Mutations in a minibinder designed against methylated-DNA--protein-cysteine methyltransferase

The target is methylated-DNA--protein-cysteine methyltransferase from Actinomycetes.

Target sequence: MVIAKVETPFGALGIATSARGVVEVNLLGPVLDDDPSAADPEAQAVAELAAQQFREYFAGQRREFALPLDCDVFTQDSFRARALTALRDVPYGQVVTYGELAEMAGSPRAARAAGSACATNPLGILIPCHRVVPASGGAGSFGAYAGGREMKRWLLELEGWPPANL

Starting binder sequence: SLIEKIKEIIKKYLKGEIEEPVVVTADDGKKYTVKYDKKRKRIYVYPHVEPDNEDGFDDNYIIIQGVVRKDYAKLVFSDGTVVELDLNN

This is the structural model for those sequences.
């Protein structure tokens, strides 16, 4: 498994990859060590592609990612899997409420469980949980985020979320 | 403290004494869910959620992500604070 590092205003992101795709995106930096004995050219190529796309995204030059994923979060028979799968369909620059995400996941009353799914998201930004906000949010209230409040605000502003909601 | 409660919960996960998420109450009365991903060796701590509440997490709650190993855990708080825990008694 290879780990790429991408600088942001809030520190580095850690991107873990395998030969099959991106395994994990850690919003608070790499916390896993590389396996230095298992340098895999295919995993390295995925890591370089992911790093390039993330740098483009942070520069405002990319709206969508075109990356292979090697993460089993989507294959689980669970509300969390359904919520994270549905969240991938929320477009750049748009948001949904936690209640709307819960409805998209097939359990319209499970808004706080949608929040739990977001909090345990293994593929930060690629599964865009920064695009999920509270229904009752006023100016400056857009919910908690695993990368921190300032990172969530910055991601929403990067994507052009209306300033009146921030 | 919340950190000491998280440490004891991590030990229970590693001993196989629990597998499901656990709810803890911090000193300020806020409730958090602690969840262990055994496959990824990750610990997550996030605001405890009740059904039918659309507001999600408020900005005053803490989110913690951590790496768990046999003898230690490293916790990263959403404000950037890092805490290392010694899991040996």
């Amino acid at each position: 498994m290879v780990i790429a590092k991408v600088e942001t205003p809030f520190g580095a992101l850690g991107i873990a990859t395998s030969a099959r795709g991106v395994v994990e995106v850690n919003l608070l930096g790499p916390v896993l060590d590389d396996d230095p004995s298992a340098a895999d050219p295919e995993a390295q190529a995925v890591a370089e592609l992911a790093a390039q796309q993330f740098r483009e995204y942070f520069a405002g030059q990319r709206r969508e990612f075109a990356l292979p994923l090697d993460c089993d979060v989507f294959t689980q028979d669970s509300f969390r899997a359904r919520a994270l799968t549905a969240l991938r369909d929320v477009p750049y620059g748009q948001v949904v409420t936690y209640g709307e995400l819960a409805e998209m996941a097939g359990s319209p009353r499970a808004a706080r469980a949608a929040g739990s799914a977001c909090a345990t998201n293994p593929l930060g930004i690629l599964i865009p949980c920064h695009r999920v906000v509270p229904a009752s949010g006023g100016a400056g209230s857009f919910g908690a985020y695993a990368g921190g409040r300032e990172m969530k605000r910055w991601l929403l502003e990067l994507e052009g979320w209306p300033p009146a909601n921030l | 403290s919340l950190i000491e409660k998280i440490k004891e919960i991590i030990k229970k996960y590693l001993k196989g004494e629990i597998e499901e998420p656990v709810v803890v109450t911090a000193d300020d009365g806020k409730k958090y869910t602690v969840k262990y991903d055994k496959k990824r060796k990750r610990i997550y701590v996030y605001p405890h959620v009740e059904p039918d509440n659309e507001d999600g997490f408020d900005d005053n709650y803490i989110i913690i992500q951590g790496v768990v190993r046999k003898d230690y855990a490293k916790l990263v708080f959403s404000d950037g604070t890092v805490v290392e825990l010694d899991l040996n008694n």

All structures and binding effects described here are computed predictions, not measurements.

The first variant carries N60S, at a binder loop position that has no consistent contact with the target. The main finding is that N60S is predicted to weaken the interaction. The variant cannot be placed reliably on the target, so contacts offer no explanation, although the asparagine may help to shape its loop. N60 is retained.

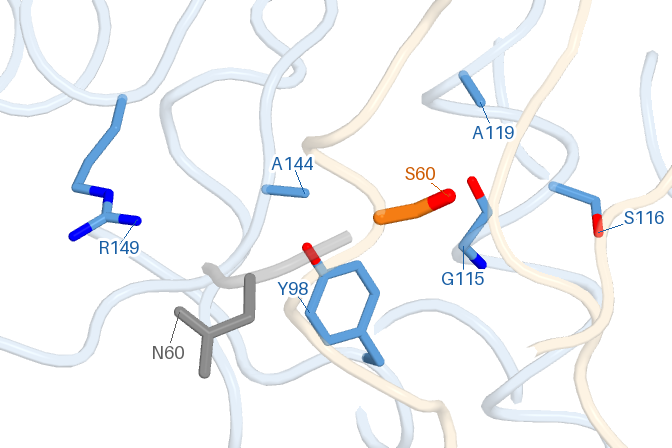
N60S overlaid on the parent pose, with the old side chain in gray, the new one in orange and target residues, including Y98, S116 and A144, in blue. The close-ups each come from a single predicted structure, whose polar contacts are dashed; a bond that most other predictions lack is treated as absent in the text.

R40I replaces a binder loop arginine that forms a salt bridge with target D72. Its predicted effect on binding is roughly neutral. The isoleucine only grazes target V23 and E24, which suggests that the salt bridge contributes little in this background. The parent sequence is unchanged.

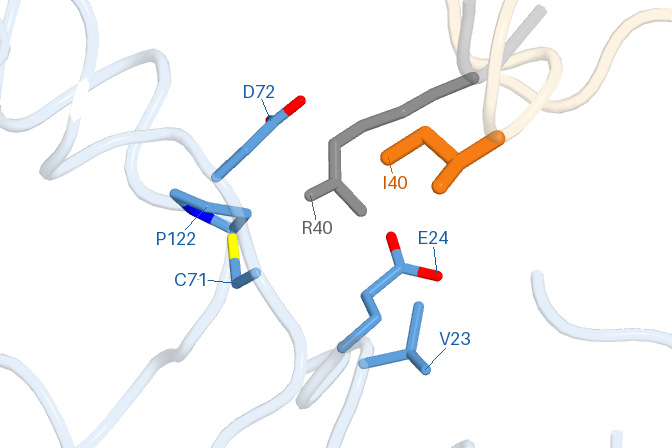
R40I with target V23, E24, D72 and P122.

F57N removes a binder loop phenylalanine that lies against target G115, S116, A119 and A144. With this mutation, the binder is expected to hold the target more loosely, and no dependable binding mode emerges. These small target residues probably offer a surface that a broad aromatic ring covers better than a short amide. F57 stays.

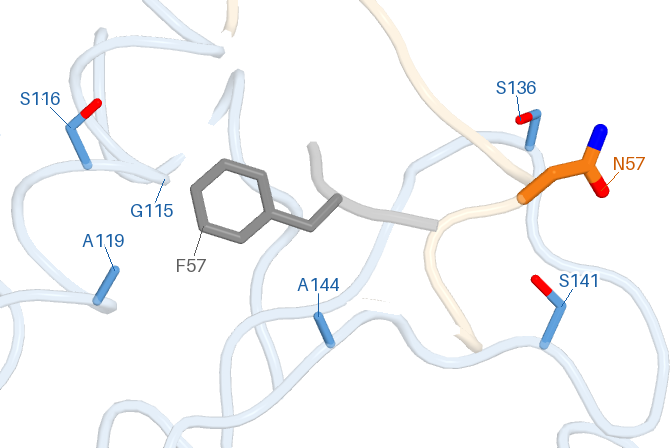
F57N overlaid on the parent pose, with target G115, S116, A119 and A144.

R40L and V49P together alter the binder arginine paired with target D72 and a loop valine resting on target R112 and A113. When both are introduced, the modelled complex is weaker. Its geometry is uncertain and the effect cannot be assigned to either mutation. The pair is not adopted.

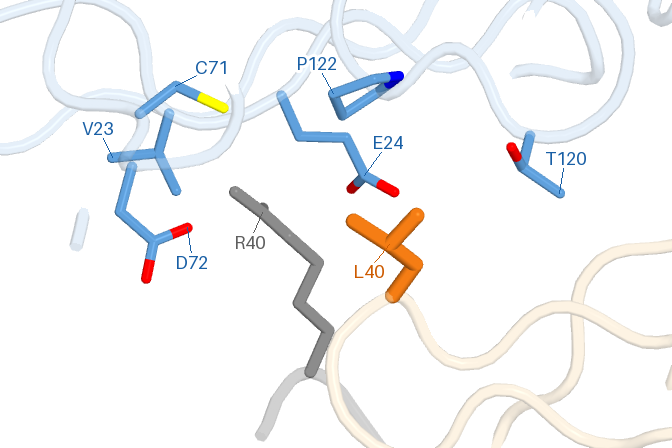
R40L with target V23, E24, D72 and P122.

P51K changes a binder loop proline that makes glancing contact with target R109. Carrying P51K, the binder forms a predicted interaction far stronger than that of the parent sequence. The lysine itself only brushes target R112. Elsewhere, binder R42 gains hydrogen bonds to the backbone of target V25 and P122, and binder D52 settles against target A110, while binder N53 loses its packing on target R112. Replacing the rigid proline may let the loop fit better, since the lysine's own contact explains little. P51K joins the parent sequence.

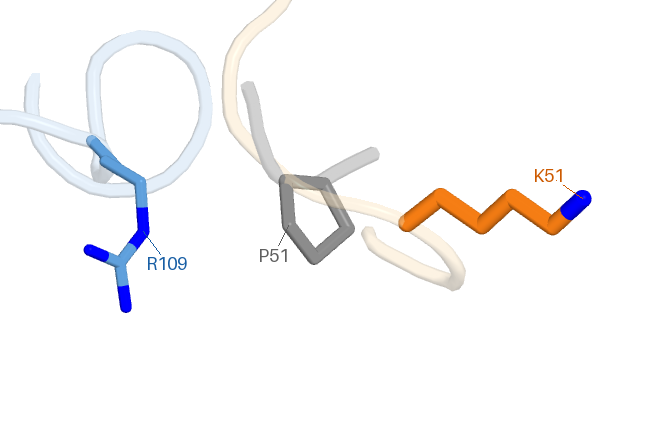
P51K with target R109.

The next variant combines K35A and V49P. Binder K35, on the second strand, lies near the like-charged target R80, and binder V49 rests on target R112. The central result is that the pair greatly strengthens the predicted interaction. A35 has no persistent target contact, whereas P49 keeps the packing on target R112 and adds a hydrogen bond to it through the binder backbone. The binder shifts, with its K39 and R40 forming salt bridges to target D72 and E24, respectively. Binder R40 leaves target V23 and P122, and the packing of binder R42 moves from target E24 to V31. Relief of charge repulsion and a stiffer loop are both plausible causes, but neither mutation is tested alone, and V49P was also in the weaker variant with R40L. Both K35A and V49P are carried forward.

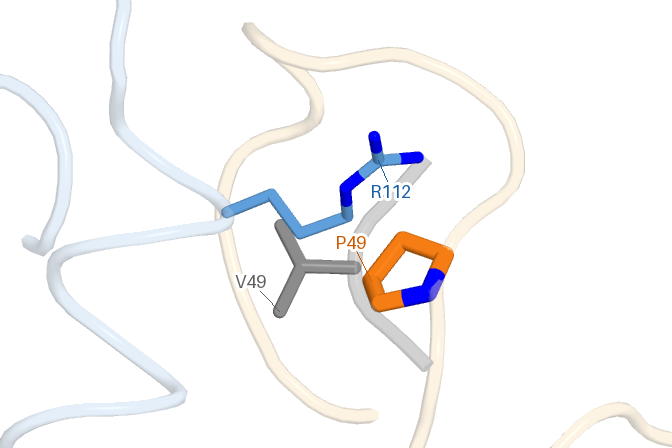
V49P with target R112, the previous binder overlaid on the new pose.

K51D reverses the charge of the binder lysine that lightly touches target R112. Its computed effect on binding is strongly negative. The aspartate touches that arginine just as lightly, but the hydrogen bond from binder H48 to target R112 is lost, as is the packing of binder F57 on target A144, despite some new packing elsewhere. Simple attraction to arginine would favor aspartate, so the cause is probably indirect, perhaps repulsion within a binder loop that already holds E50, D52, E54 and D55. K51 is retained.

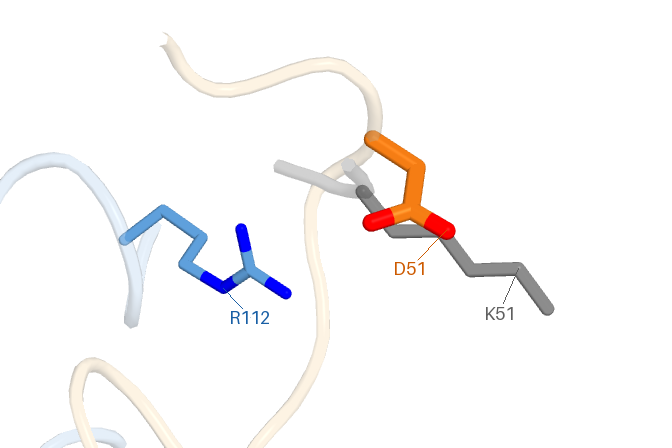
K51D with target R112.

I63A shortens a binder loop isoleucine seated against target A144, Y145 and A146. In this case the binder is predicted to bind more loosely. Alanine makes no lasting target contact, and the backbone hydrogen bond between binder F57 and target A144 also disappears. The larger hydrophobic side chain seems necessary to reach this target loop and may steady neighboring contacts. The parent sequence keeps I63.

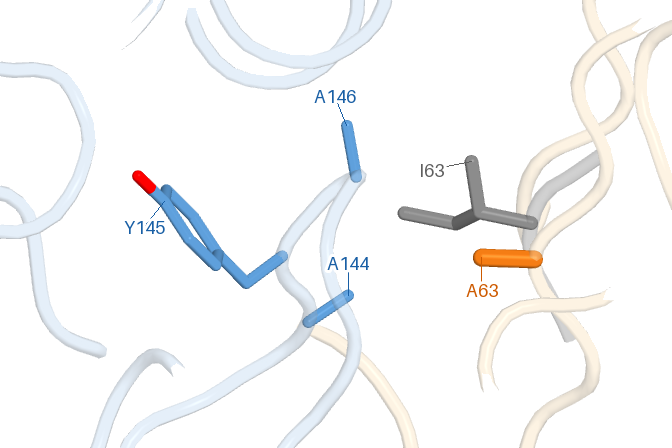
I63A with target A144, Y145 and A146.

E50Q neutralizes a binder loop glutamate whose backbone hydrogen-bonds to target R112. When it is introduced, the modelled complex is much weaker. Q50 has no regular target contact, and binder H48 loses both its hydrogen bond and its packing with target R112. Because glutamine is nearly the same size, the negative charge may be what helps to hold this arginine against the loop. The mutation is discarded.

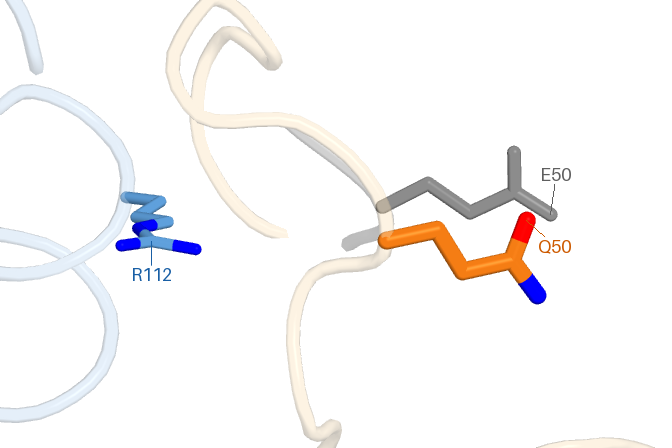
E50Q with target R112.

F57D replaces the binder phenylalanine, which now lies on target G115 and A144 and shares a backbone hydrogen bond with the latter. Carrying F57D, the binder is expected to interact far more weakly than the parent sequence. The aspartate instead contacts target P134 and hydrogen-bonds to target S136, while binder D55 and D59 lose packing on target A135 and G143, respectively. Together with F57N, this suggests that a small polar group cannot replace the ring's nonpolar surface. F57 is again retained.

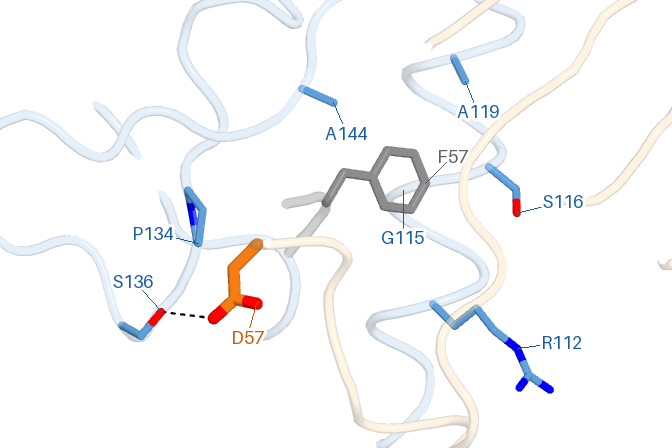
F57D with target G115, P134, S136 and A144.

Q65M changes a glutamine on the binder's fourth strand that hydrogen-bonds to target N26. The key point is that it greatly weakens the predicted interaction. Methionine lies against target L28 and A146, but the binder moves and the salt bridge between its R40 and target E24 is lost. The hydrogen bond may fix the strand's position in a way that nonpolar contact does not. Q65 stays.

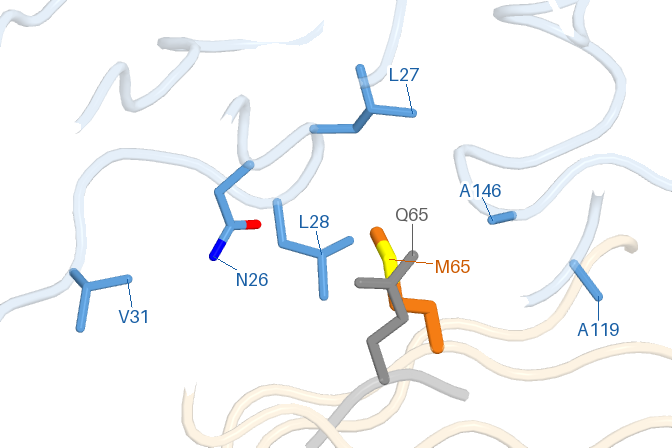
Q65M with target N26, L28 and A146.

E54K and F77Y are made together. Binder E54, in the acidic loop, skims target A111 and R112, and binder F77, on the fifth strand, skims target L28. Their joint effect on predicted binding is strongly negative. K54 makes only marginal contact with target Y98, G99, A111 and A135, and Y77 has no stable target partner. Salt bridges rearrange, and binder H48 loses its hydrogen bond to target R112. A positive charge may be unsuitable at position 54, near that arginine, but the two mutations cannot be separated. Neither is kept.

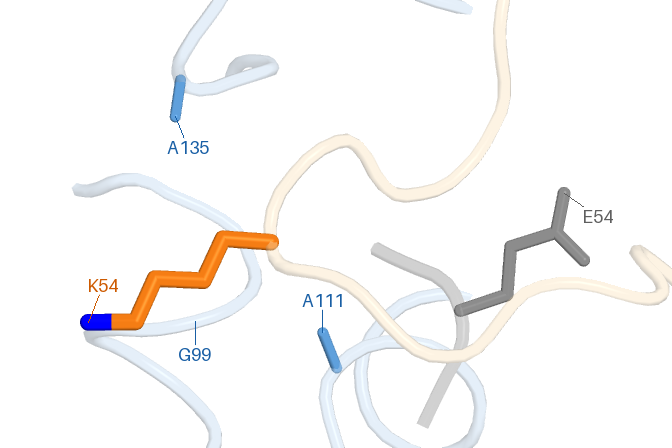
E54K with target G99, A111 and A135, the previous binder overlaid on the new pose.

Y61M replaces a binder loop tyrosine that scarcely reaches target A144. For this variant, the prediction is much looser binding. Methionine leans on target R112, the binder repositions, and its H48 no longer hydrogen-bonds to that arginine. Binder R40 also trades target E24 for D72. The tyrosine may support the loop's shape despite having little direct contact, and it remains in the parent sequence.

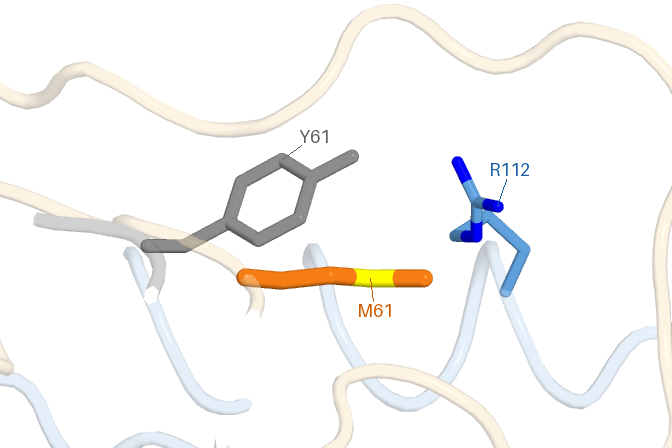
Y61M with target R112.

D55L alters a binder loop aspartate that sits against target P134 and A135 and hydrogen-bonds to the backbone of the latter. When leucine is introduced, the computed complex is much weaker. L55 only grazes target Y98, A111 and P134, and binder D52 loses its backbone hydrogen bonds with target A111 and R112. A leucine side chain cannot accept a hydrogen bond, so the loop probably loses an anchor. D55 is retained.

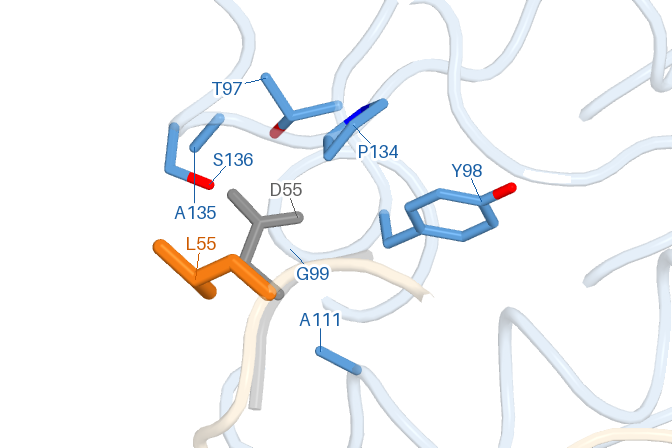
D55L with target Y98, A111, P134 and A135.

R40Y and P47F change the binder arginine that now forms salt bridges with target E24 and D35, and a third-strand proline in slight contact with target A144. Carrying both, the binder has a predicted interaction far weaker than that of the parent sequence, and its placement on the target is unresolved. Lost charge pairing or the bulk of either new ring could be responsible. The pair is not adopted.

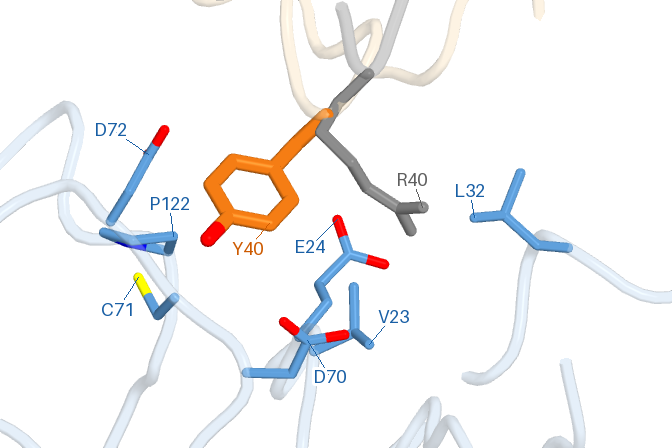
R40Y with target V23, E24, L32 and D72.

The best design carries K35A, V49P and P51K. Its interface is modelled with confidence, and it is predicted to bind far better than the starting sequence.

Final binder sequence: SLIEKIKEIIKKYLKGEIEEPVVVTADDGKKYTVAYDKKRKRIYVYPHPEKDNEDGFDDNYIIIQGVVRKDYAKLVFSDGTVVELDLNN

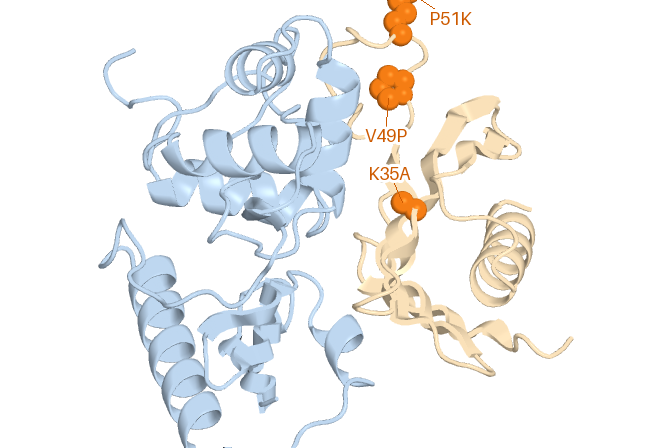
The final complex, with the target in pale blue, the binder in pale orange and side chains that differ from the start as orange spheres.

For this target, the predictions favor a binder loop that holds target R112 through H48, P49, E50 and D52, with an aspartate at binder position 55 to hydrogen-bond to the backbone of target A135. They favor large nonpolar side chains at binder positions 57 and 63, against target G115 and A144 to A146, and a hydrogen-bonding glutamine at 65 facing target N26. Lysine at binder position 51 and tyrosine at 61 are preferred despite minimal contact. Basic binder residues K39, R40, R42, R69 and K74 meet acidic target E24, D34, D35 and D72, although R40 is replaceable by isoleucine in the starting design. Binder Y44, Y46, V67 and V76 supply further packing but are untested. The predictions argue against small polar residues at binder position 57, truncation at 63, neutralizing 50, aspartate at 51, exchanging the hydrogen bonds at 55 or 65 for nonpolar contact and, less certainly, a positive charge near target R80.